Engineer: This site on a DUF427 domain-containing protein mixes acidic and basic side chains, amides, aromatic rings and exposed backbone across strands and loops. How does an antibody Fv complement such a varied surface?

Target: MPKAIWNGAVLAESDKCEIVENNYYFPPDAIKREFFKDSSTHTTCGWKGVASYYSVEVDGQVNKDAAWYYPTPKDAAKNIAGYIAFWKGVKVEA

Starting Fv: VH: EVQLVESGGGLVQPGGSLRLSCAASGFTVYRSWIHWVRQAPGKGLEWVARINLRLSDTRYADSVKGRFTISADTSKNTAYLQMNSLRAEDTAVYYCAKDSPYSGSPFADVWGQGTLVTVSS VL: DIQMTQSPSSLSASVGDRVTITCRASQDISYNGANYLAWYQQKPGKAPKLLIYWADDLQSGVPSRFSGSGSGTDFTLTISSLQPEDFATYYCQQIAEDPYTFGQGTKVEIK

Folding the sequences together gives this model.
Amino acid sequence: MPKAIWNGAVLAESDKCEIVENNYYFPPDAIKREFFKDSSTHTTCGWKGVASYYSVEVDGQVNKDAAWYYPTPKDAAKNIAGYIAFWKGVKVEA
Amino acid sequence: EVQLVESGGGLVQPGGSLRLSCAASGFTVYRSWIHWVRQAPGKGLEWVARINLRLSDTRYADSVKGRFTISADTSKNTAYLQMNSLRAEDTAVYYCAKDSPYSGSPFADVWGQGTLVTVSS
Amino acid sequence: DIQMTQSPSSLSASVGDRVTITCRASQDISYNGANYLAWYQQKPGKAPKLLIYWADDLQSGVPSRFSGSGSGTDFTLTISSLQPEDFATYYCQQIAEDPYTFGQGTKVEIK
Repeated sequence: MPKAIWNGAVLAESDKCEIVENNYYFPPDAIKREFFKDSSTHTTCGWKGVASYYSVEVDGQVNKDAAWYYPTPKDAAKNIAGYIAFWKGVKVEA
Repeated sequence: EVQLVESGGGLVQPGGSLRLSCAASGFTVYRSWIHWVRQAPGKGLEWVARINLRLSDTRYADSVKGRFTISADTSKNTAYLQMNSLRAEDTAVYYCAKDSPYSGSPFADVWGQGTLVTVSS
Repeated sequence: DIQMTQSPSSLSASVGDRVTITCRASQDISYNGANYLAWYQQKPGKAPKLLIYWADDLQSGVPSRFSGSGSGTDFTLTISSLQPEDFATYYCQQIAEDPYTFGQGTKVEIK
């Protein structure tokens, strides 16, 4: 079962991930919300739309913008609407 | 104030042993990524080892594996590098370094002043 | 092991010059869109100082004249207007795989 791990904590775990461009996108109900902090960072992907970000906080340490999601994706990416993907030191184990 | 202070360097013969200390203040060693990085005279930087006690993560460069042991003592808030079977090529300034306070990744943000180890006949 | 190759090995420049230093990894050091690369500055007799992490994130307290760019295998450190205190040796480092490895360094000297 895929897991996202950072700083010894399991941030997300699900067998219902979507895989897009080799990234595991976790369902919104699969994340442990206590580790996630809102961020004002946004980026634009030409075919997926505008990404929003979370920072991840574990044990008093913050990994800024370590997770992204598309709240309102373009049609080609509608299968990942609200799904969360990880980078910047977050390890995803299949 | 976050600080690291190395000690224990000196002159040693080939085949000898030496223990370096990295005394930490302003944070706890237990939950931090601590690295040893060395620099031979006139040369570049070489990563040597890392430890994180809370995550049970310990790693070594191939050049030192089997000869060097990194450890830490939470009661003294100090990391150590035990160096055995020393060779001339181990001659270097040894720095200890700590990960960034912003990230748990092993990017080294806080560095000690370094301690010189000279391995010579 | 991932080899890191810096270019040039040394350069001479004047105060106010724009300086670029490149770093090439022997294999891709990105995972999930993040580049596992840092830049350090080191002055003689001193410990290295972190400048840039994640290839393009500026460390707190580092002047904005420093910037990082690149992805995958090719990375650049830029100093937009060289200052007297910037004469130093610069190192890149990858942390994508063990063992962590540094470039050989680039010495920036006063012309």

Analyst: Every structure and binding effect discussed here is a computed prediction, not a measurement. Numbering is sequential along each chain. HC and LC mark the binder's heavy and light chains, and unprefixed residues belong to the target. Each variant builds on the incumbent, the best design so far.

Engineer: HC N52, in CDR-H2, has no lasting contact with the target. Would the HC N52K variant bind less well than the start?

Analyst: No, it is predicted to bind far better, and becomes the incumbent. The lysine hydrogen-bonds to target N7 and Q61, while HC R54 now rests against D59. The longer side chain probably spans a gap that asparagine cannot.

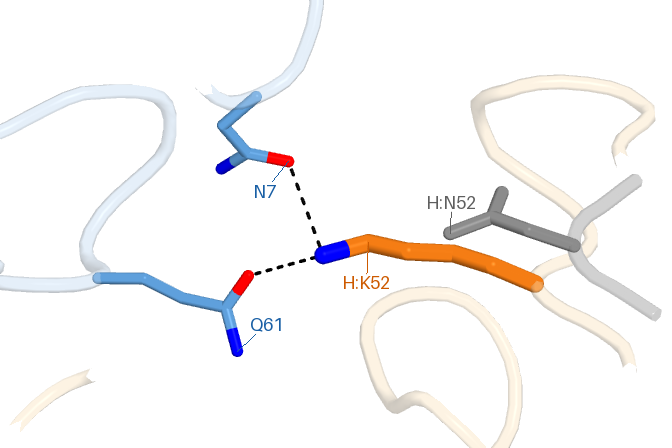
HC N52K with target N7 and Q61, showing the old side chain in gray, the new in orange and target residues in blue. These views use one predicted model apiece and draw its polar contacts as dashes; only those that persist from model to model count as bonds in the text.

Engineer: HC R31, in CDR-H1, lies against target D59 and forms a salt bridge with it. True or false: HC R31T makes a weaker binder.

Analyst: True, predicted binding is weaker, so the incumbent stays. A backbone hydrogen bond to Q61 appears, and HC P101 pairs backbones with V62, but these apparently cannot replace the salt bridge.

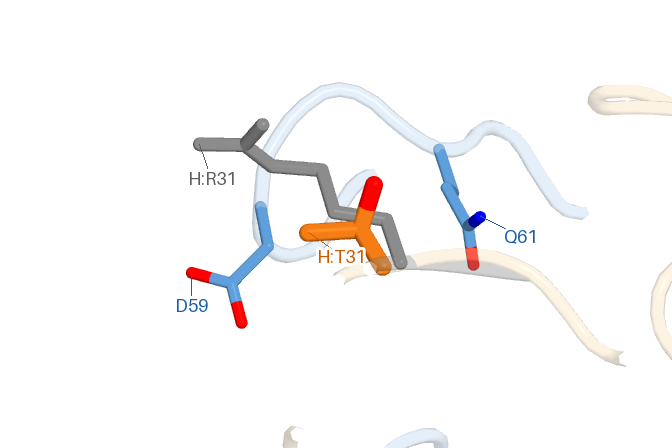
HC R31T with target D59 and Q61.

Engineer: HC R54, in CDR-H2, hydrogen-bonds to the side chain and backbone of target N7, and lies against D59 in a salt bridge. After HC R54Y, is binding more or less avid?

Analyst: Far less avid, by prediction. Tyrosine only grazes N7, G8 and D59. HC K52 also loses its bond to Q61, and LC W54 its contact with G89. A neutral ring presumably cannot reproduce arginine's combination of charge and hydrogen-bond donors.

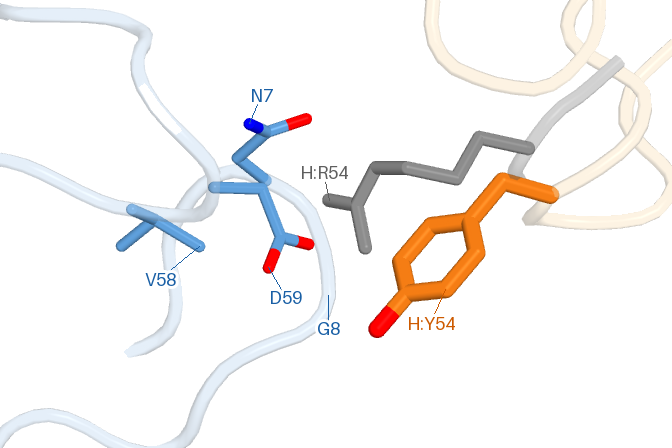
HC R54Y with target N7, G8, V58 and D59.

Engineer: LC D57, in CDR-L2, forms a salt bridge with target K88. Estimate whether LC D57N improves, impairs or maintains binding.

Analyst: It is expected to impair binding severely. No reliable bound arrangement emerges, so the new contacts are unknown. Asparagine keeps roughly the same shape, which suggests that the negative charge is what matters.

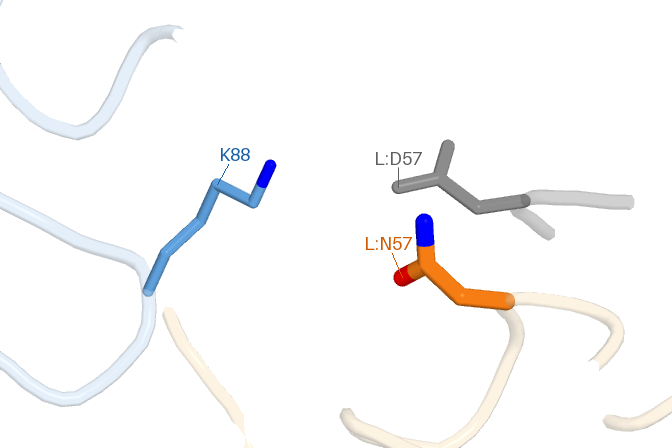
LC D57N with target K88.

Engineer: HC K52 hydrogen-bonds to target N7 and Q61. Would the HC K52L variant bind less well than the incumbent?

Analyst: Yes, far less well in the prediction, and its placement on the target is uncertain. Leucine's side chain cannot donate hydrogen bonds. Taken with the original asparagine, this suggests the position needs both reach and a polar tip.

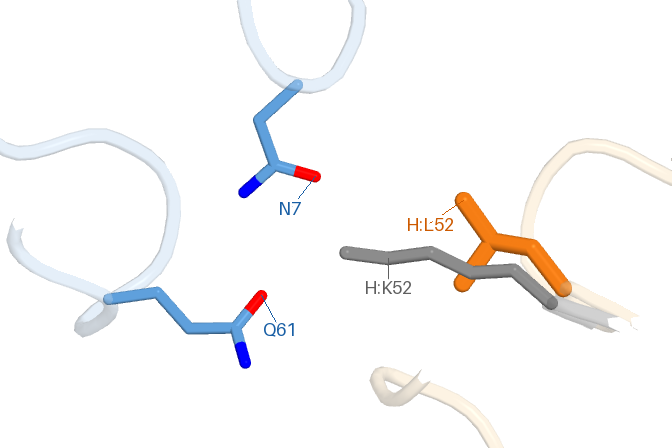
HC K52L laid onto the earlier design's pose, with target N7 and Q61.

Engineer: LC W54, in CDR-L2, rests against target K88 and G89. True or false: LC W54M weakens binding.

Analyst: True, computed binding is much weaker, with no dependable model of the complex. A flexible hydrophobic chain is probably a poor substitute for a broad, flat ring against this loop.

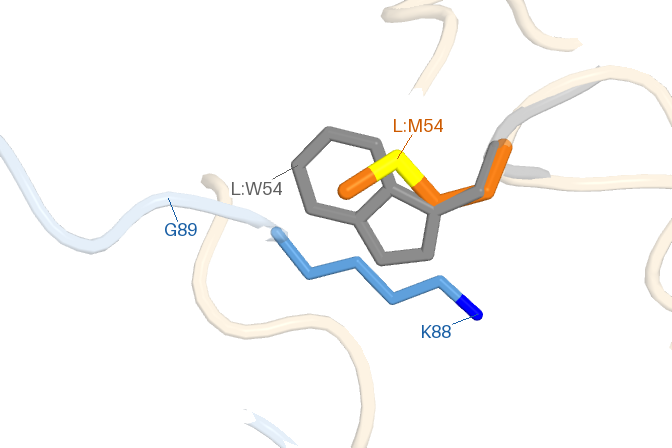
LC W54M laid onto the earlier design's pose, with target K88 and G89.

Engineer: HC R54 links target N7 and D59. Does HC R54T bind more or less avidly?

Analyst: Less avidly, the prediction suggests. Threonine makes no sustained contact, and LC W54 loses touch with G89. As with tyrosine, the likely cost is arginine's polar network, which this short side chain cannot reach.

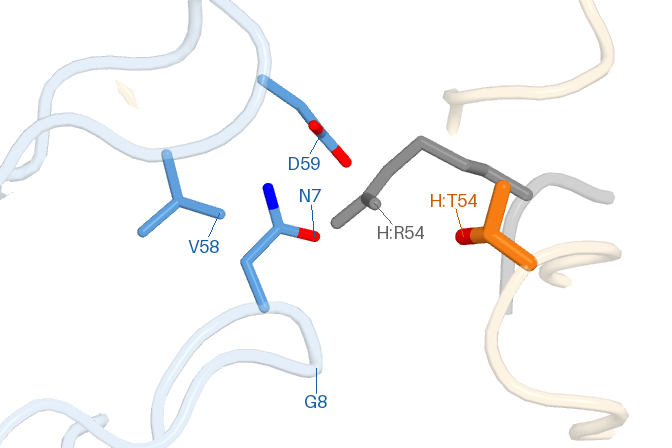
HC R54T with target N7, G8, V58 and D59.

Engineer: LC A34, in CDR-L1, nestles against target W87 and K88. Is LC A34E likely to improve, impair or maintain binding?

Analyst: The prediction is a large impairment, with no trustworthy binding geometry. Although glutamate could in principle pair with K88, this snug spot may have no room for a larger, charged group.

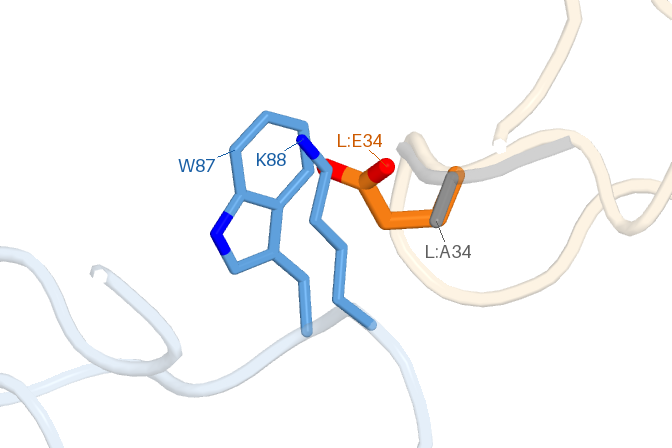
LC A34E laid onto the earlier design's pose, with target W87 and K88.

Engineer: Next door, LC G33 only brushes target W87. Would LC G33N bind less well than the incumbent?

Analyst: No, it is predicted to bind better. The asparagine hydrogen-bonds to target N23, plausibly making use of a position that contributed little. The incumbent is now HC N52K + LC G33N.

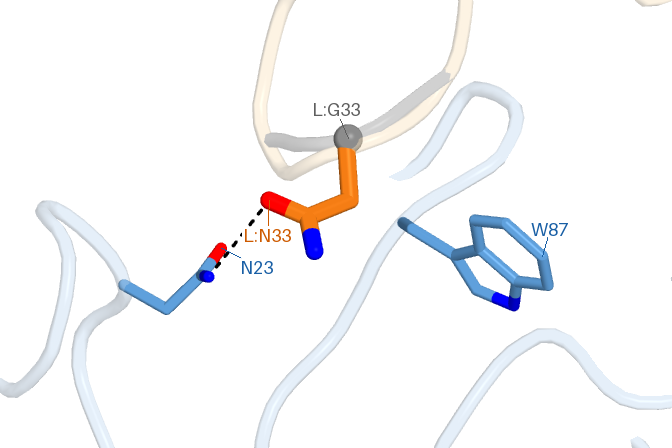
LC G33N with target N23 and W87.

Engineer: HC D99, in CDR-H3, makes glancing contact with target Q61. True or false: HC D99N gives a weaker binder.

Analyst: True, far weaker as modelled. The asparagine hydrogen-bonds to Q61 and HC P101 pairs backbones with V62, but HC K52 loses its own bond to Q61. The aspartate may help position that lysine, though the contacts alone do not explain so large a drop.

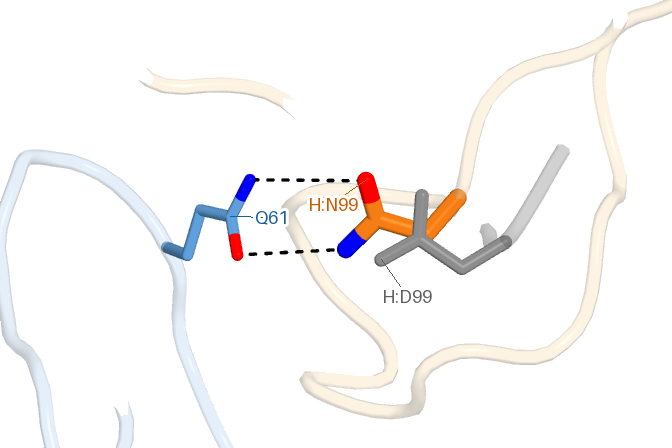
HC D99N with target Q61.

Engineer: In this incumbent, HC R54 lies against both N7 and D59, keeping its hydrogen bonds and salt bridge. After HC R54L, is binding more or less avid?

Analyst: Much less avid, as computed. Leucine merely skims N7, and HC K52 loses its bond to Q61. Aromatic, small polar and aliphatic replacements all fall short, pointing to a need for arginine's long, charged side chain.

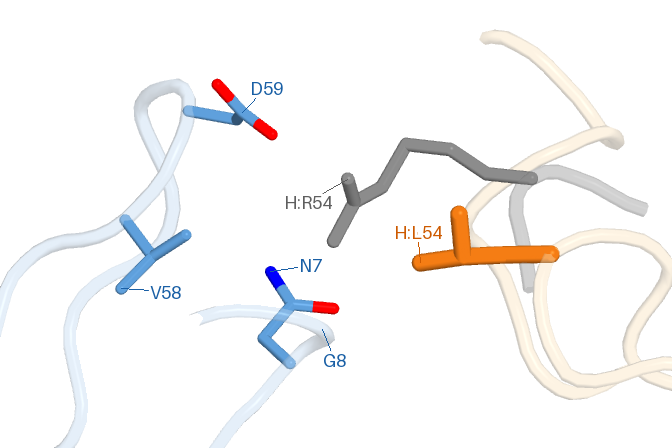
HC R54L with target N7, G8, V58 and D59.

Engineer: LC W54 still covers target K88 and G89. What is your estimate for LC W54T: improved, impaired or maintained?

Analyst: Predicted binding is greatly impaired, and no convincing complex emerges. Threonine, like methionine, lacks the wide aromatic face that this loop seems to favor.

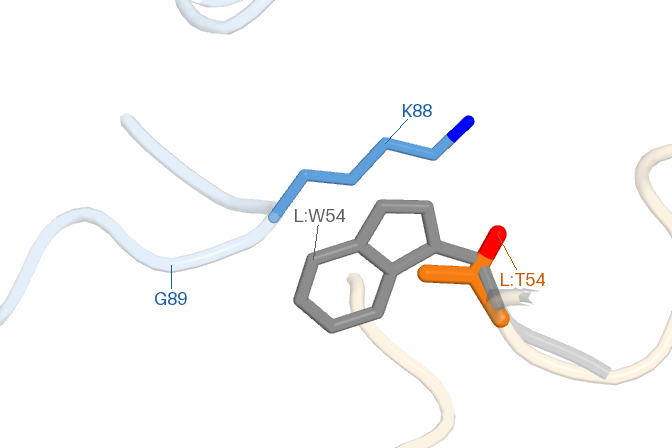
LC W54T laid onto the earlier design's pose, with target K88 and G89.

Engineer: HC R31 retains its salt bridge to target D59. Would HC R31E bind less well than the incumbent?

Analyst: Yes, it is expected to bind far less well. Glutamate puts negative charge beside D59, and HC G104 loses its backbone bond to V62. The glutamate gains a backbone hydrogen bond to Q61, HC P101 pairs with V62, and LC Y31 meets K91. Repulsion probably explains why this costs more than neutral threonine.

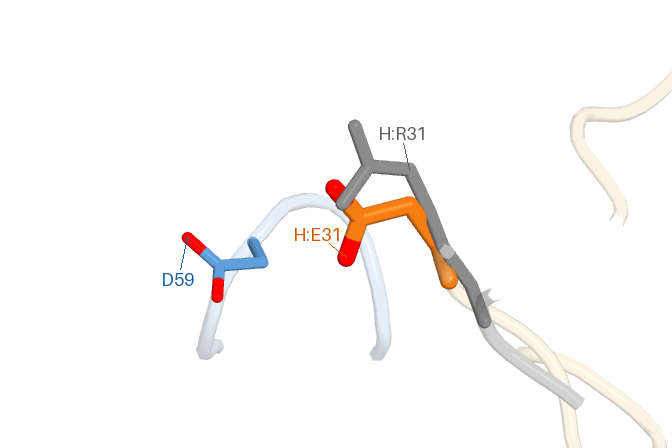
HC R31E with target D59.

Engineer: HC G104, in CDR-H3, hydrogen-bonds backbone to backbone with target V62. Does HC G104L make binding more or less avid?

Analyst: Far less avid, according to the prediction. Leucine presses against W6 and Q61, but the backbone bond is gone. Glycine probably lets the loop approach the target strand more closely than a bulky residue can.

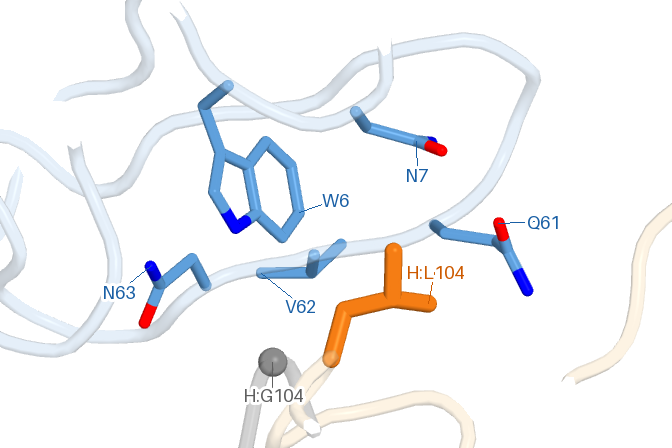
HC G104L with target W6, N7, Q61, V62 and N63.

Engineer: LC A96, in CDR-L3, has no persistent target contact. Estimate whether LC A96L improves, impairs or maintains binding.

Analyst: It improves predicted binding and joins the incumbent. Leucine makes no lasting contact either, although LC Y31 now leans on target K91. An indirect effect on loop shape is possible, but that contact also appears with HC R31E, so the cause remains unclear.

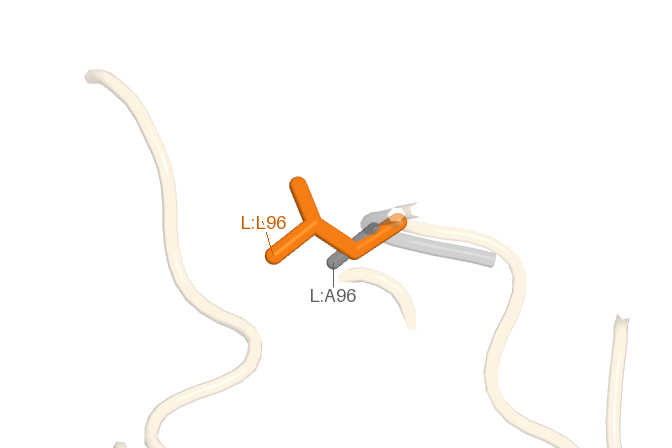
LC A96L, with no target residue close enough to be drawn.

Engineer: Which design is best overall?

Analyst: HC N52K + LC G33N + LC A96L, predicted to bind far better than the start. Its interface is modelled with confidence, although the bond from LC N33 to target N23 is not among its main contacts.

Final Fv: VH: EVQLVESGGGLVQPGGSLRLSCAASGFTVYRSWIHWVRQAPGKGLEWVARIKLRLSDTRYADSVKGRFTISADTSKNTAYLQMNSLRAEDTAVYYCAKDSPYSGSPFADVWGQGTLVTVSS VL: DIQMTQSPSSLSASVGDRVTITCRASQDISYNNANYLAWYQQKPGKAPKLLIYWADDLQSGVPSRFSGSGSGTDFTLTISSLQPEDFATYYCQQILEDPYTFGQGTKVEIK

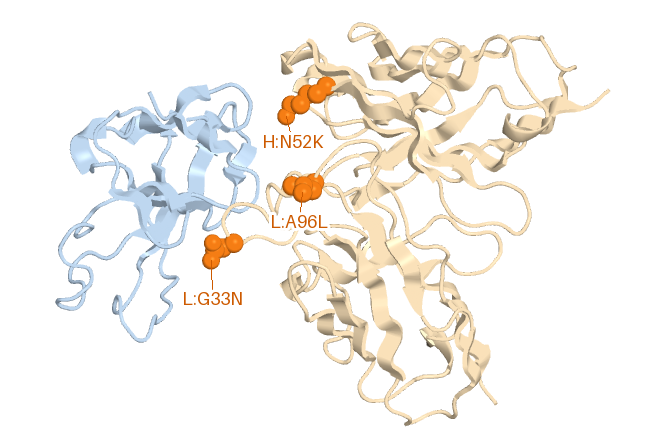
The whole final complex, with the target pale blue, the binder pale orange and side chains that differ from the start as orange spheres.

Engineer: What does this target want from a binder?

Analyst: Around target N7, D59 and Q61, the predictions favor long, positive hydrogen-bond donors: HC R31, HC K52 and HC R54. They also favor keeping HC D99 acidic, and glycine at HC 104 for backbone pairing with V62.

Along target W87 to G89, they favor small LC A34, aromatic LC W54 and acidic LC D57. LC Y31, LC N32 and LC Y36 add contacts whose importance is untested. Asparagine at LC 33 and leucine at LC 96 are preferred to the smaller originals.

The predictions argue against neutralizing the salt bridges, placing an acid beside target D59, shrinking LC W54, or crowding LC A34 and HC G104, even when a mutation offers new contacts in exchange.